Mutations in a nanobody designed against a Lactobacillus L7A family ribosomal protein

Target, the L7A family ribosomal protein: MQNRQKALNLIGLSQKAGKLVSGFEIVSISVKAKKVKLIILAQDAQTDTTAKITKIGKQNNVSVITEFNSSEISQAIGKKRKVLGITDTGFGKALLQKIKEGV

Starting nanobody (both chains numbered sequentially): QVQLQESGGGLVQAGGSLRLSCAASGRTSSIADMGWFRQAPGKEREFVAAIIRYGGDTNYADSVKGRFTISRDNAKNTVYLQMNSLKPEDTAVYYCAADYVIGNLENADYWGQGTQVTVSS

Modelled complex:
């Protein structure tokens, strides 16, 4: 199993643990409420969505990663989403570490 | 595990143009954000421009808006800085930066060695 699949499995686990929000509006609200520790933005998100989420992340000091496309995300969480928010520091740090190690 | 190599610097007269390139090699698939910083002698390094890998979103320092354009070629893992209407105050060493997180280039994990741009009046 490659680090990429381990990272996707971690995203799926964060959802099962109740530590993930998904969808542009819910993630945006949750970031502003300081509940989101890491934003995941699909590679194939529309330019407008990308610009809005990037701005929200910057304004609220929340990191944004773009390692995965929406197909991979959908497979990991069972929903078609282009924007996710991890709400747990532990899961967020673990995912960033796997991406830094190479996926 | 990412190496950045700048090129395209040089001496140019005020009002002229230069195009900088930054080629990334190594584990480039994780790069989410790339951009340019510059540092003049005796000054702090300052942000110039950034472009995210997907979606085409760009960001510019106010001092270069309308004159500089950042672009990318994802197939070549290369970003470009087109610098037009150059002024003597644009004289600096220009550094390429890359990071796996969007919006974190000030603290980027990867930096090039820099390329000198000199604009004479």
């Amino acid at each position: 199993m490659q680090n990429r699949q381990k990272a996707l499995n971690l995203i799926g686990l964060s959802q099962k643990a109740g530590k993930l929000v998904s969808g542009f509006e819910i993630v945006s609200i949750s970031v502003k409420a300081k509940k989101v520790k890491l934003i995941i933005l699909a590679q194939d998100a529309q330019t407008d969505t990308t610009a809005k989420i990037t701005k929200i992340g910057k304004q609220n000091n929340v990191s944004v990663i773009t390692e995965f496309n929406s197909s991979e995300i959908s497979q990991a969480i069972g929903k078609k989403r282009k924007v996710l928010g991890i709400t747990d520091t532990g899961f967020g740090k673990a995912l960033l570490q796997k991406i830094k190690e190479g996926v | 595990q990412v190496q950045l190599q700048e090129s395209g610097g040089g001496l140019v007269q005020a009002g002229g143009s230069l195009r900088l390139s930054c080629a990334a090699s190594g584990r480039t698939s994780s790069i989410a954000d790339m951009g340019w910083f510059r540092q003049a002698p005796g000054k702090e390094r300052e942000f110039v421009a950034a472009i995210i890998r997907y979606g085409g979103d760009t960001n510019y320092a106010d001092s270069v808006k309308g004159r500089f354009t950042i672009s990318r070629d994802n197939a070549k893992n290369t970003v470009y800085l087109q610098m037009n209407s150059l002024k003597p105050e644009d004289t600096a060493v220009y550094y390429c930066a890359a990071d796996y997180v969007i919006g974190n280039l000030e603290n980027a994990d990867y930096w090039g060695q820099g390329t000198q741009v000199t604009v004479s009046s």

All structures and binding effects described here were computed, and however plausible, none was measured.

Trial 1. Mutating R to L at position 27 (CDR1) and D to I at position 57 (CDR2) was, in summary, a predicted setback. Both mutations replaced charged side chains with hydrophobic ones. Neither this variant nor the starting binder could be placed reliably on the target, so no contacts explained the result. The starting sequence remained the template.

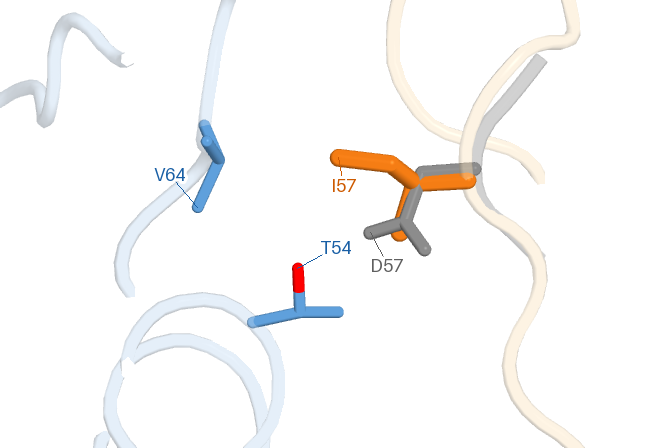
D to I at position 57 near target T54 and V64, with the old binder laid onto the new pose, the old side chain gray, the new one orange and target residues blue. Each close-up shows one of several predicted models, with close polar atoms joined by dashes; the text follows the consensus of the predictions, so the two can differ.

Trial 2. In this binder, S to Q at position 30 (CDR1) reduced predicted binding. Glutamine offered a longer polar side chain, but the binding geometry stayed uncertain, and the mutation was dropped.

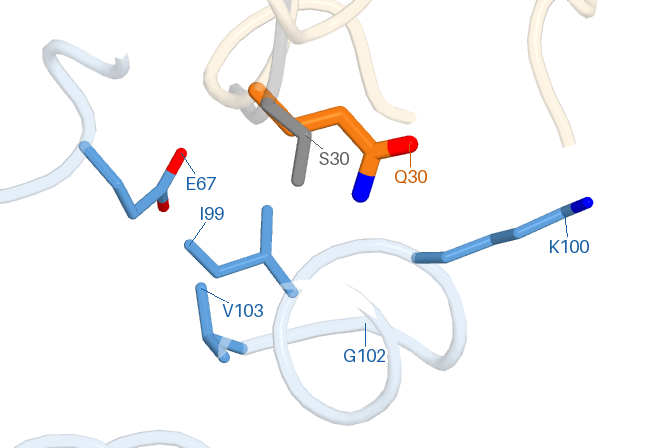
S to Q at position 30, with target E67, I99, K100, G102 and V103.

Trial 3. S to K at position 30, together with Y to E at position 100 (CDR3), weakened modelled binding. The pair introduced opposite charges and removed an aromatic ring. Without a dependable model of the complex, the loss could not be traced to either mutation, and neither was kept.

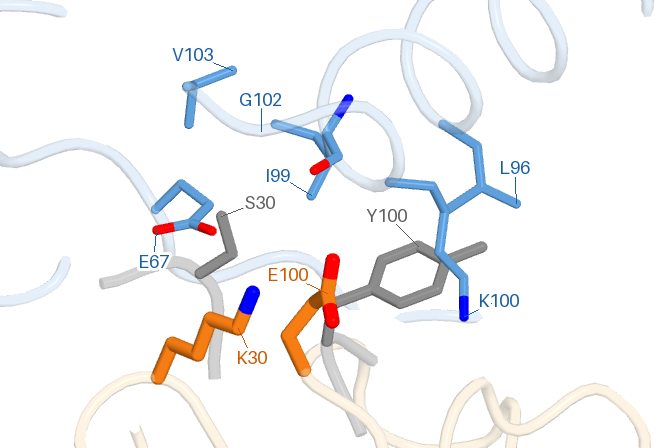
Y to E at position 100 and S to K at position 30, with target E67, L96, I99, K100, G102 and V103.

Trial 4. Given N to W at position 59 (CDR2) and Y to I at position 100, the expected binding was diminished. Position 59 gained a large ring while position 100 lost one. The binder still had no well-defined position on the target, and the template was retained.

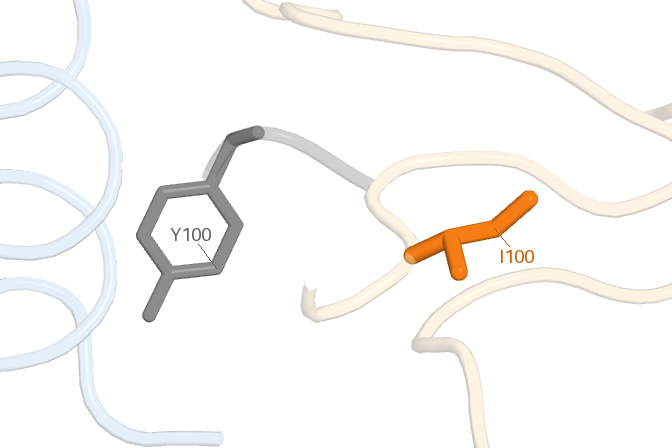
Y to I at position 100, with the old binder laid onto the new pose and no target residue close enough to draw.

Trial 5. When Y to D at position 54 and G to E at position 55 were applied, the template remained the better predicted binder. The mutations put adjacent acids into CDR2 in place of an aromatic ring and a flexible glycine. Docking remained too uncertain to show which mattered.

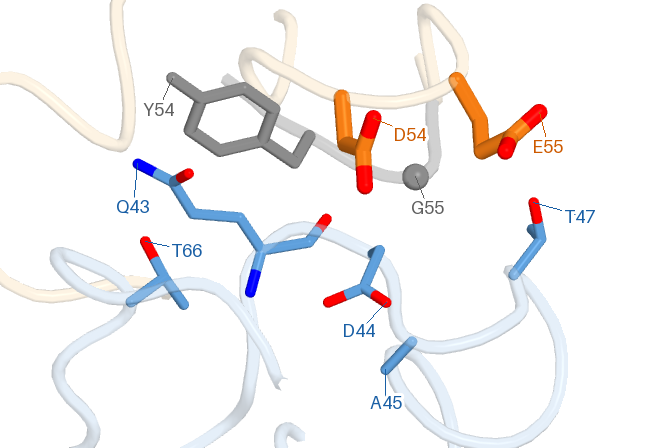
Y to D at position 54 and G to E at position 55, with target Q43, D44, A45, T47 and T66.

Trial 6. Computationally, the binder carrying S to F at position 30 and G to N at position 55 bound less favorably than the template. Both mutations enlarged small loop residues, but no credible binding mode emerged to explain the result. Both were discarded.

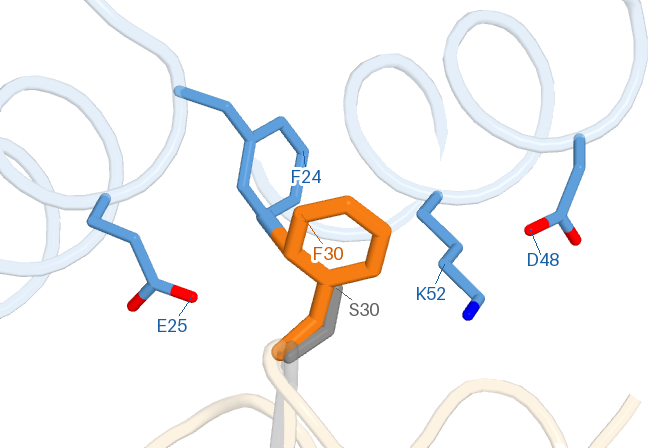
S to F at position 30, with the old binder laid onto the new pose, and target F24, E25, D48 and K52.

Trial 7. Mutating D to I at position 57 and D to E at position 109 (CDR3) amounted to a predicted improvement. The binder now adopted a defined pose, with its I57 against target A51 and its E109 in a salt bridge with target K100, each on a helix. Isoleucine plausibly suited alanine's nonpolar surface better than aspartate had, while glutamate complemented the lysine's charge. The credit could not be divided, and I57 had not been enough alongside L27 in trial 1. This variant became the template.

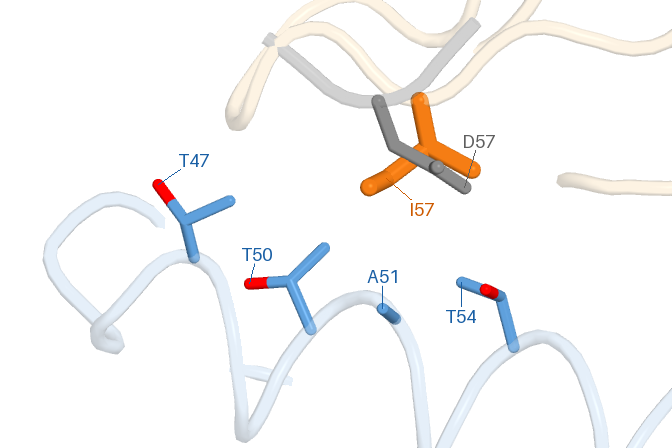
D to I at position 57, with target T47, T50, A51 and T54.

Trial 8. In this binder, E to D at position 106 (CDR3) did not appreciably alter predicted binding. Neither acid made lasting contact with the target, which probably explained why shortening the side chain mattered little. Elsewhere, binder R27 came to rest against target G102. The template kept E106.

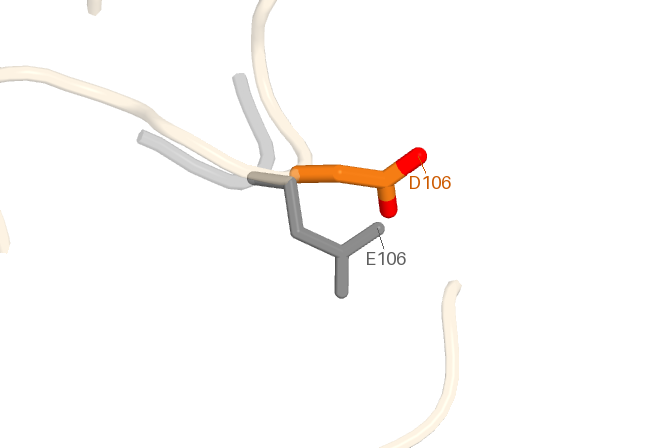
E to D at position 106, with no target residue close enough to draw.

Trial 9. Y to W at position 100, combined with E to D at position 109, greatly weakened modelled binding. In the template, binder Y100 lay against target L96, I99 and K100, a helical surface whose hydrocarbon side chains and lysine stem suited an aromatic ring, and binder E109 paired with the lysine's charge. The variant lost its defined pose altogether. The larger indole may have fitted poorly, or the shorter acid may have reached less well; this trial could not distinguish the two. Neither was kept.

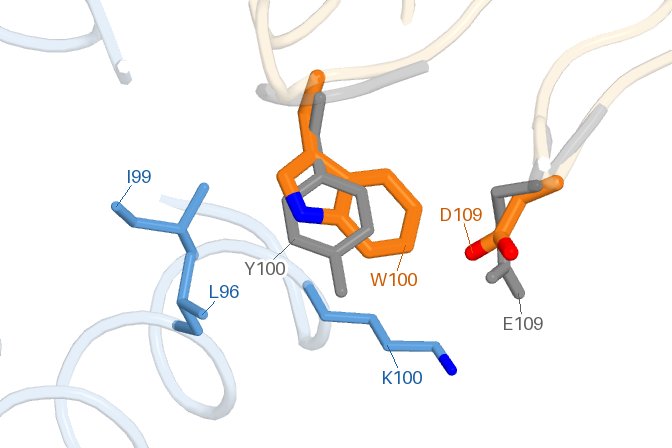
Y to W at position 100 and E to D at position 109, with target L96, I99 and K100.

Trial 10. Given V to Y at position 101 (CDR3), the expected binding was diminished. The binder's valine had rested on target S63. Tyrosine kept that contact and extended to target I65 and L96, while binder I57 gained contact with target T47. These additions did not explain the loss, although the ring may have been awkward to accommodate beside binder Y100. V101 was retained.

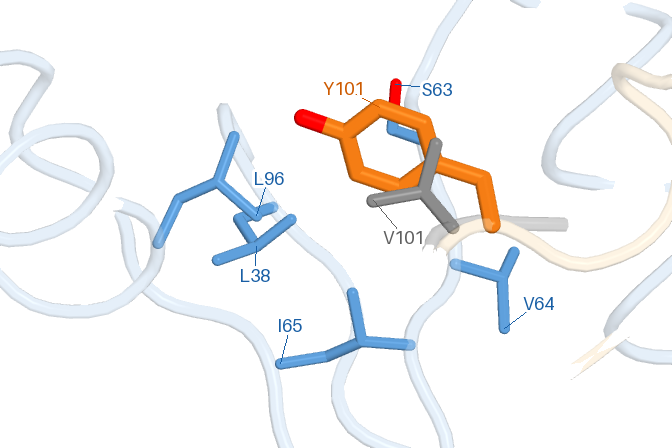
V to Y at position 101, with target L38, S63, V64, I65 and L96.

Trial 11. With D to E at position 33 (CDR1) and D to N at position 99 (CDR3), the variant far outperformed the template as a predicted binder. Neither position touched the target consistently before or after, so direct contacts did not account for the gain. Lengthening one acid and neutralizing another may have altered the loop conformations or the charge presented to the target. Both mutations were carried forward, their separate contributions unknown.

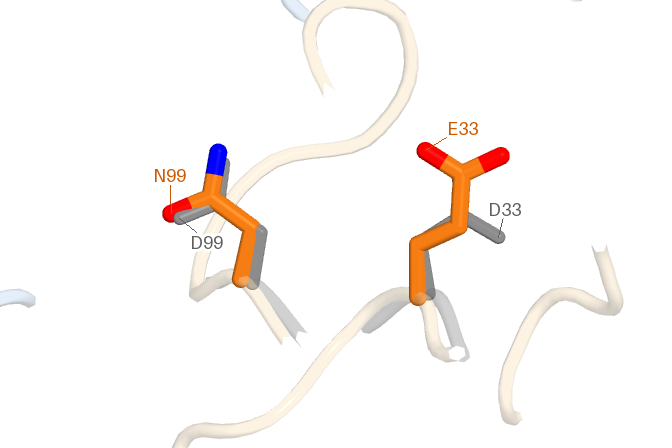
D to E at position 33 and D to N at position 99, with no target residue close enough to draw.

Trial 12. Computationally, the binder carrying Y to F at position 54 and N to Y at position 59 bound comparably to the template. Binder F54 preserved the ring's packing on target Q43 and T66 but, lacking a hydroxyl, lost the hydrogen bond to Q43. Binder N59 had only grazed target K58, whereas Y59 lay against it and hydrogen-bonded to target T54. Binder I57 also reached target T50. The gains and the loss may have cancelled, or each may have been minor. The template was unchanged.

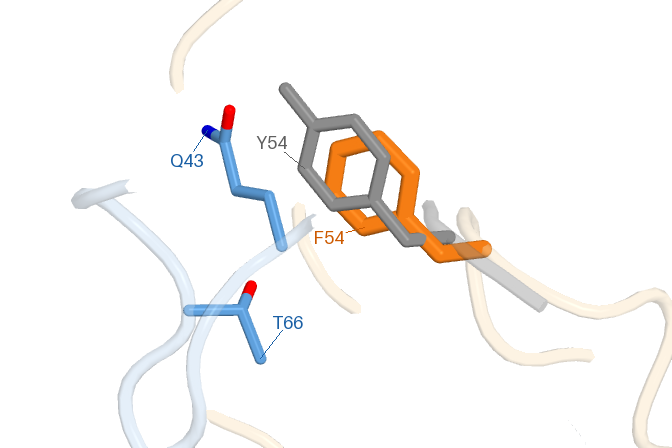
Y to F at position 54, with target Q43 and T66.

Trial 13. Mutating I to T at position 52 (CDR2) was, in summary, a large predicted improvement. The binder's isoleucine had brushed target T50 and T54, and the threonine brushed only T54. The main differences lay nearby: binder I57 gained packing on target T50 and T54, and binder N59 formed a hydrogen bond with target K58, while binder I102 lost its contact with target T54. The smaller, more polar side chain may have let CDR2 settle more closely along this threonine-rich helix. This variant became the template.

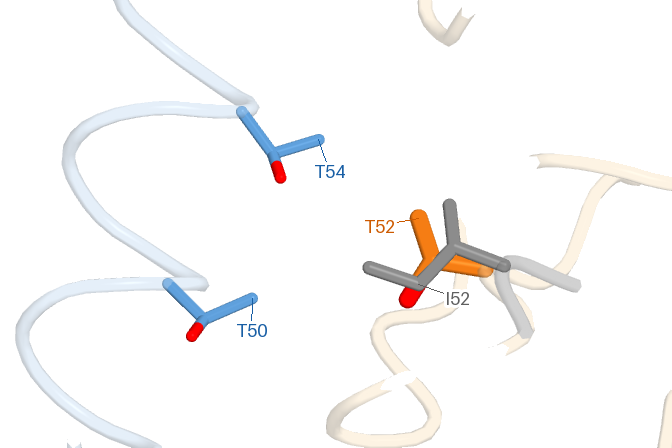
I to T at position 52, with target T50 and T54.

Trial 14. In this binder, E to D at position 109 left predicted binding essentially unaltered. Aspartate preserved the salt bridge with target K100, although binder Y100 lost contact with target L96. Either acid therefore seemed adequate. In hindsight, this pointed to W100 in trial 9 and I57 in trial 7 as the likelier causes of those outcomes, though the templates differed. E109 was retained.

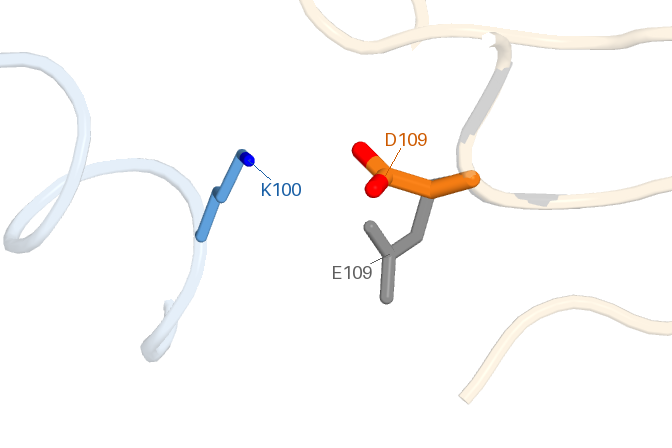
E to D at position 109, with target K100.

Trial 15. Y to E at position 100, together with I to T at position 102 (CDR3), greatly weakened modelled binding. Binder Y100 had covered target L96, I99 and K100, but glutamate found no stable partner. Binder I102 had packed on target V64 and shared a backbone-to-backbone hydrogen bond with it; threonine instead met target I65, and the binder took a different pose. Making both positions polar probably removed nonpolar packing that held CDR3 in place, although their effects were not separated. Both mutations were dropped.

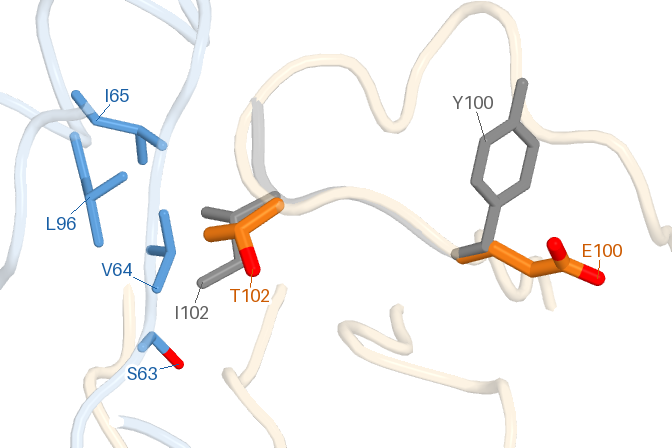
I to T at position 102 and Y to E at position 100, with the old binder laid onto the new pose, and target S63, V64, I65 and L96.

Trial 16. Given E to W at position 33, the expected binding was diminished. In the current template, binder E33 formed a salt bridge with target K58, which the uncharged tryptophan did not replace with any persistent contact. Binder N59 also lost its hydrogen bond to that lysine, and binder I57 and I102 lost their packing on target T54 and V64, respectively. The missing charge, the added bulk or both apparently loosened the surrounding interface. E33 was kept.

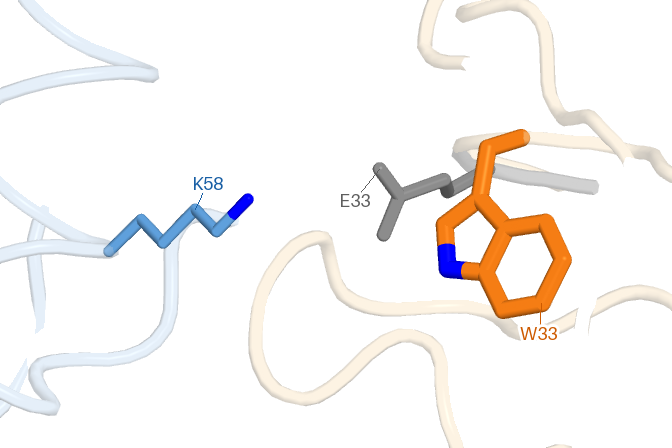
E to W at position 33, with target K58.

Trial 17. When S to H at position 30 was applied, the variant roughly matched the template as a predicted binder. The binder's serine had hydrogen-bonded to target E67, whereas histidine only skimmed that residue, and binder Y100 again lost contact with target L96. Neither interaction appeared essential. S30 was retained.

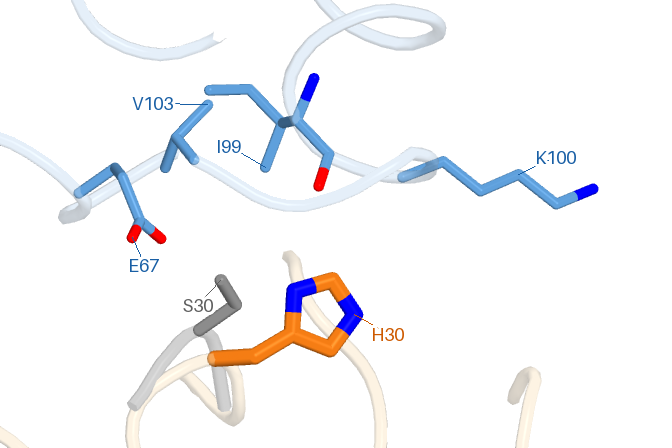
S to H at position 30, with target E67, I99, K100 and V103.

Trial 18. Computationally, the binder carrying G to T at position 55 and G to E at position 103 (CDR3) bound far less favorably than the template. The binder's glycines had made only glancing contact, G55 with target T47 and T50, and G103 with target K58. Binder T55 now packed on target T50, and binder E103 packed on and hydrogen-bonded to target S63. However, binder Y54 and N59 lost their hydrogen bonds to target Q43 and K58, respectively, and binder I57 left target T54. One or both new side chains may have displaced CDR2 by adding bulk or restricting the backbone. Both glycines were kept.

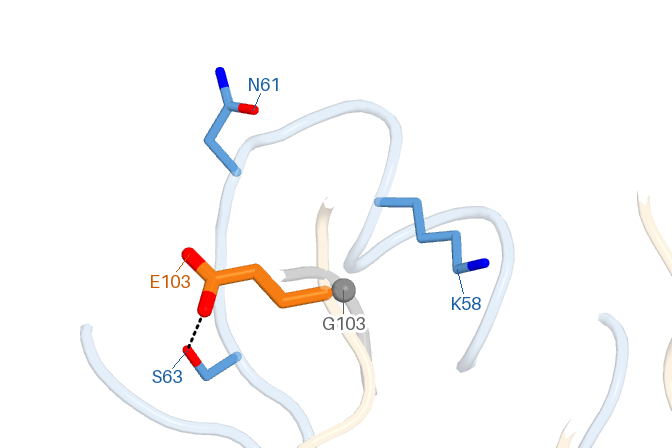
G to E at position 103, with target K58, N61 and S63.

Trial 19. Mutating S to T at position 29 (CDR1) was a neutral change in predicted binding. Either side chain made only marginal contact with target E67, so the added methyl group presumably had little to act on. The template was unchanged.

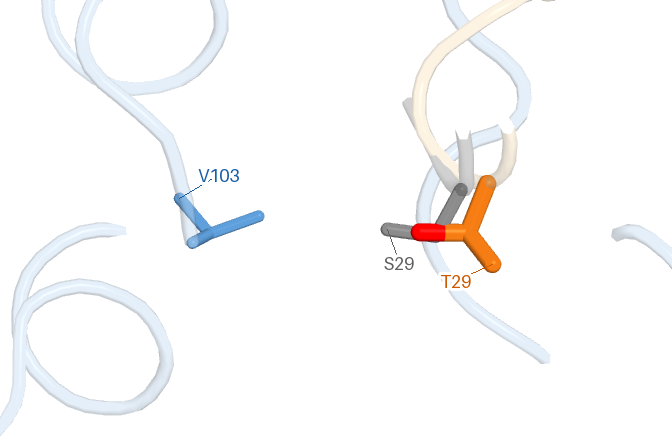
S to T at position 29, with target V103.

The best design was the template established in trial 13. It carried D to E at position 33, I to T at position 52, D to I at position 57, D to N at position 99 and D to E at position 109. It had a confidently modelled interface and was predicted to bind far better than the starting nanobody.

Final sequence: QVQLQESGGGLVQAGGSLRLSCAASGRTSSIAEMGWFRQAPGKEREFVAAITRYGGITNYADSVKGRFTISRDNAKNTVYLQMNSLKPEDTAVYYCAANYVIGNLENAEYWGQGTQVTVSS

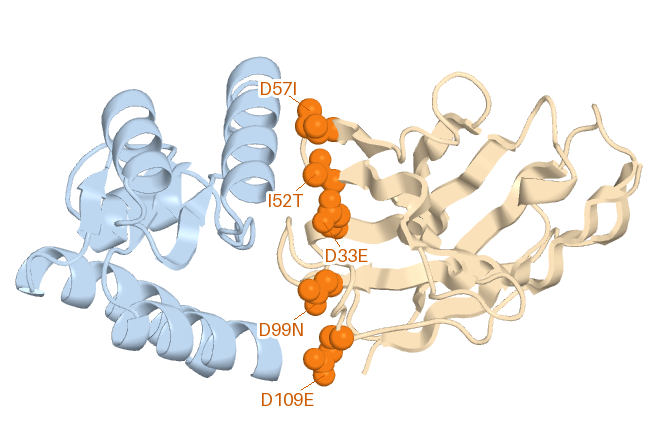
The whole final complex, with the target pale blue, the binder pale orange and side chains that differ from the start as orange spheres.

Overall, the predictions favored nonpolar packing on two target helices, each supported by an acid paired with a lysine. On one helix, hydrophobic binder I57 covered target T50, A51 and T54, helped by the small T52 nearby, while binder E33 and N59 engaged target K58. On the other, aromatic binder Y100 lay on target L96, I99 and K100, with either E or D at binder position 109 supplying the salt bridge. Between the helices, the compact aliphatic V101 and I102 of the binder met target S63 and V64, with a backbone hydrogen bond to the latter. Binder Y54 on target Q43, S30 on target E67, and R27 on target G102 and the E101 backbone completed the interface, although the hydrogen bonds from binder positions 30 and 54 appeared dispensable or replaceable.

The predictions disfavored tryptophan at binder position 33 and tyrosine at position 101. Every variant that replaced binder Y100 or G55 also fared worse, as did those replacing R27, I102 or G103, but each carried a second mutation, so the case for keeping these residues was less direct. Larger side chains that added contacts brought no predicted benefit, whereas a smaller one at position 52, accompanied by closer packing of its neighbors, brought a large one.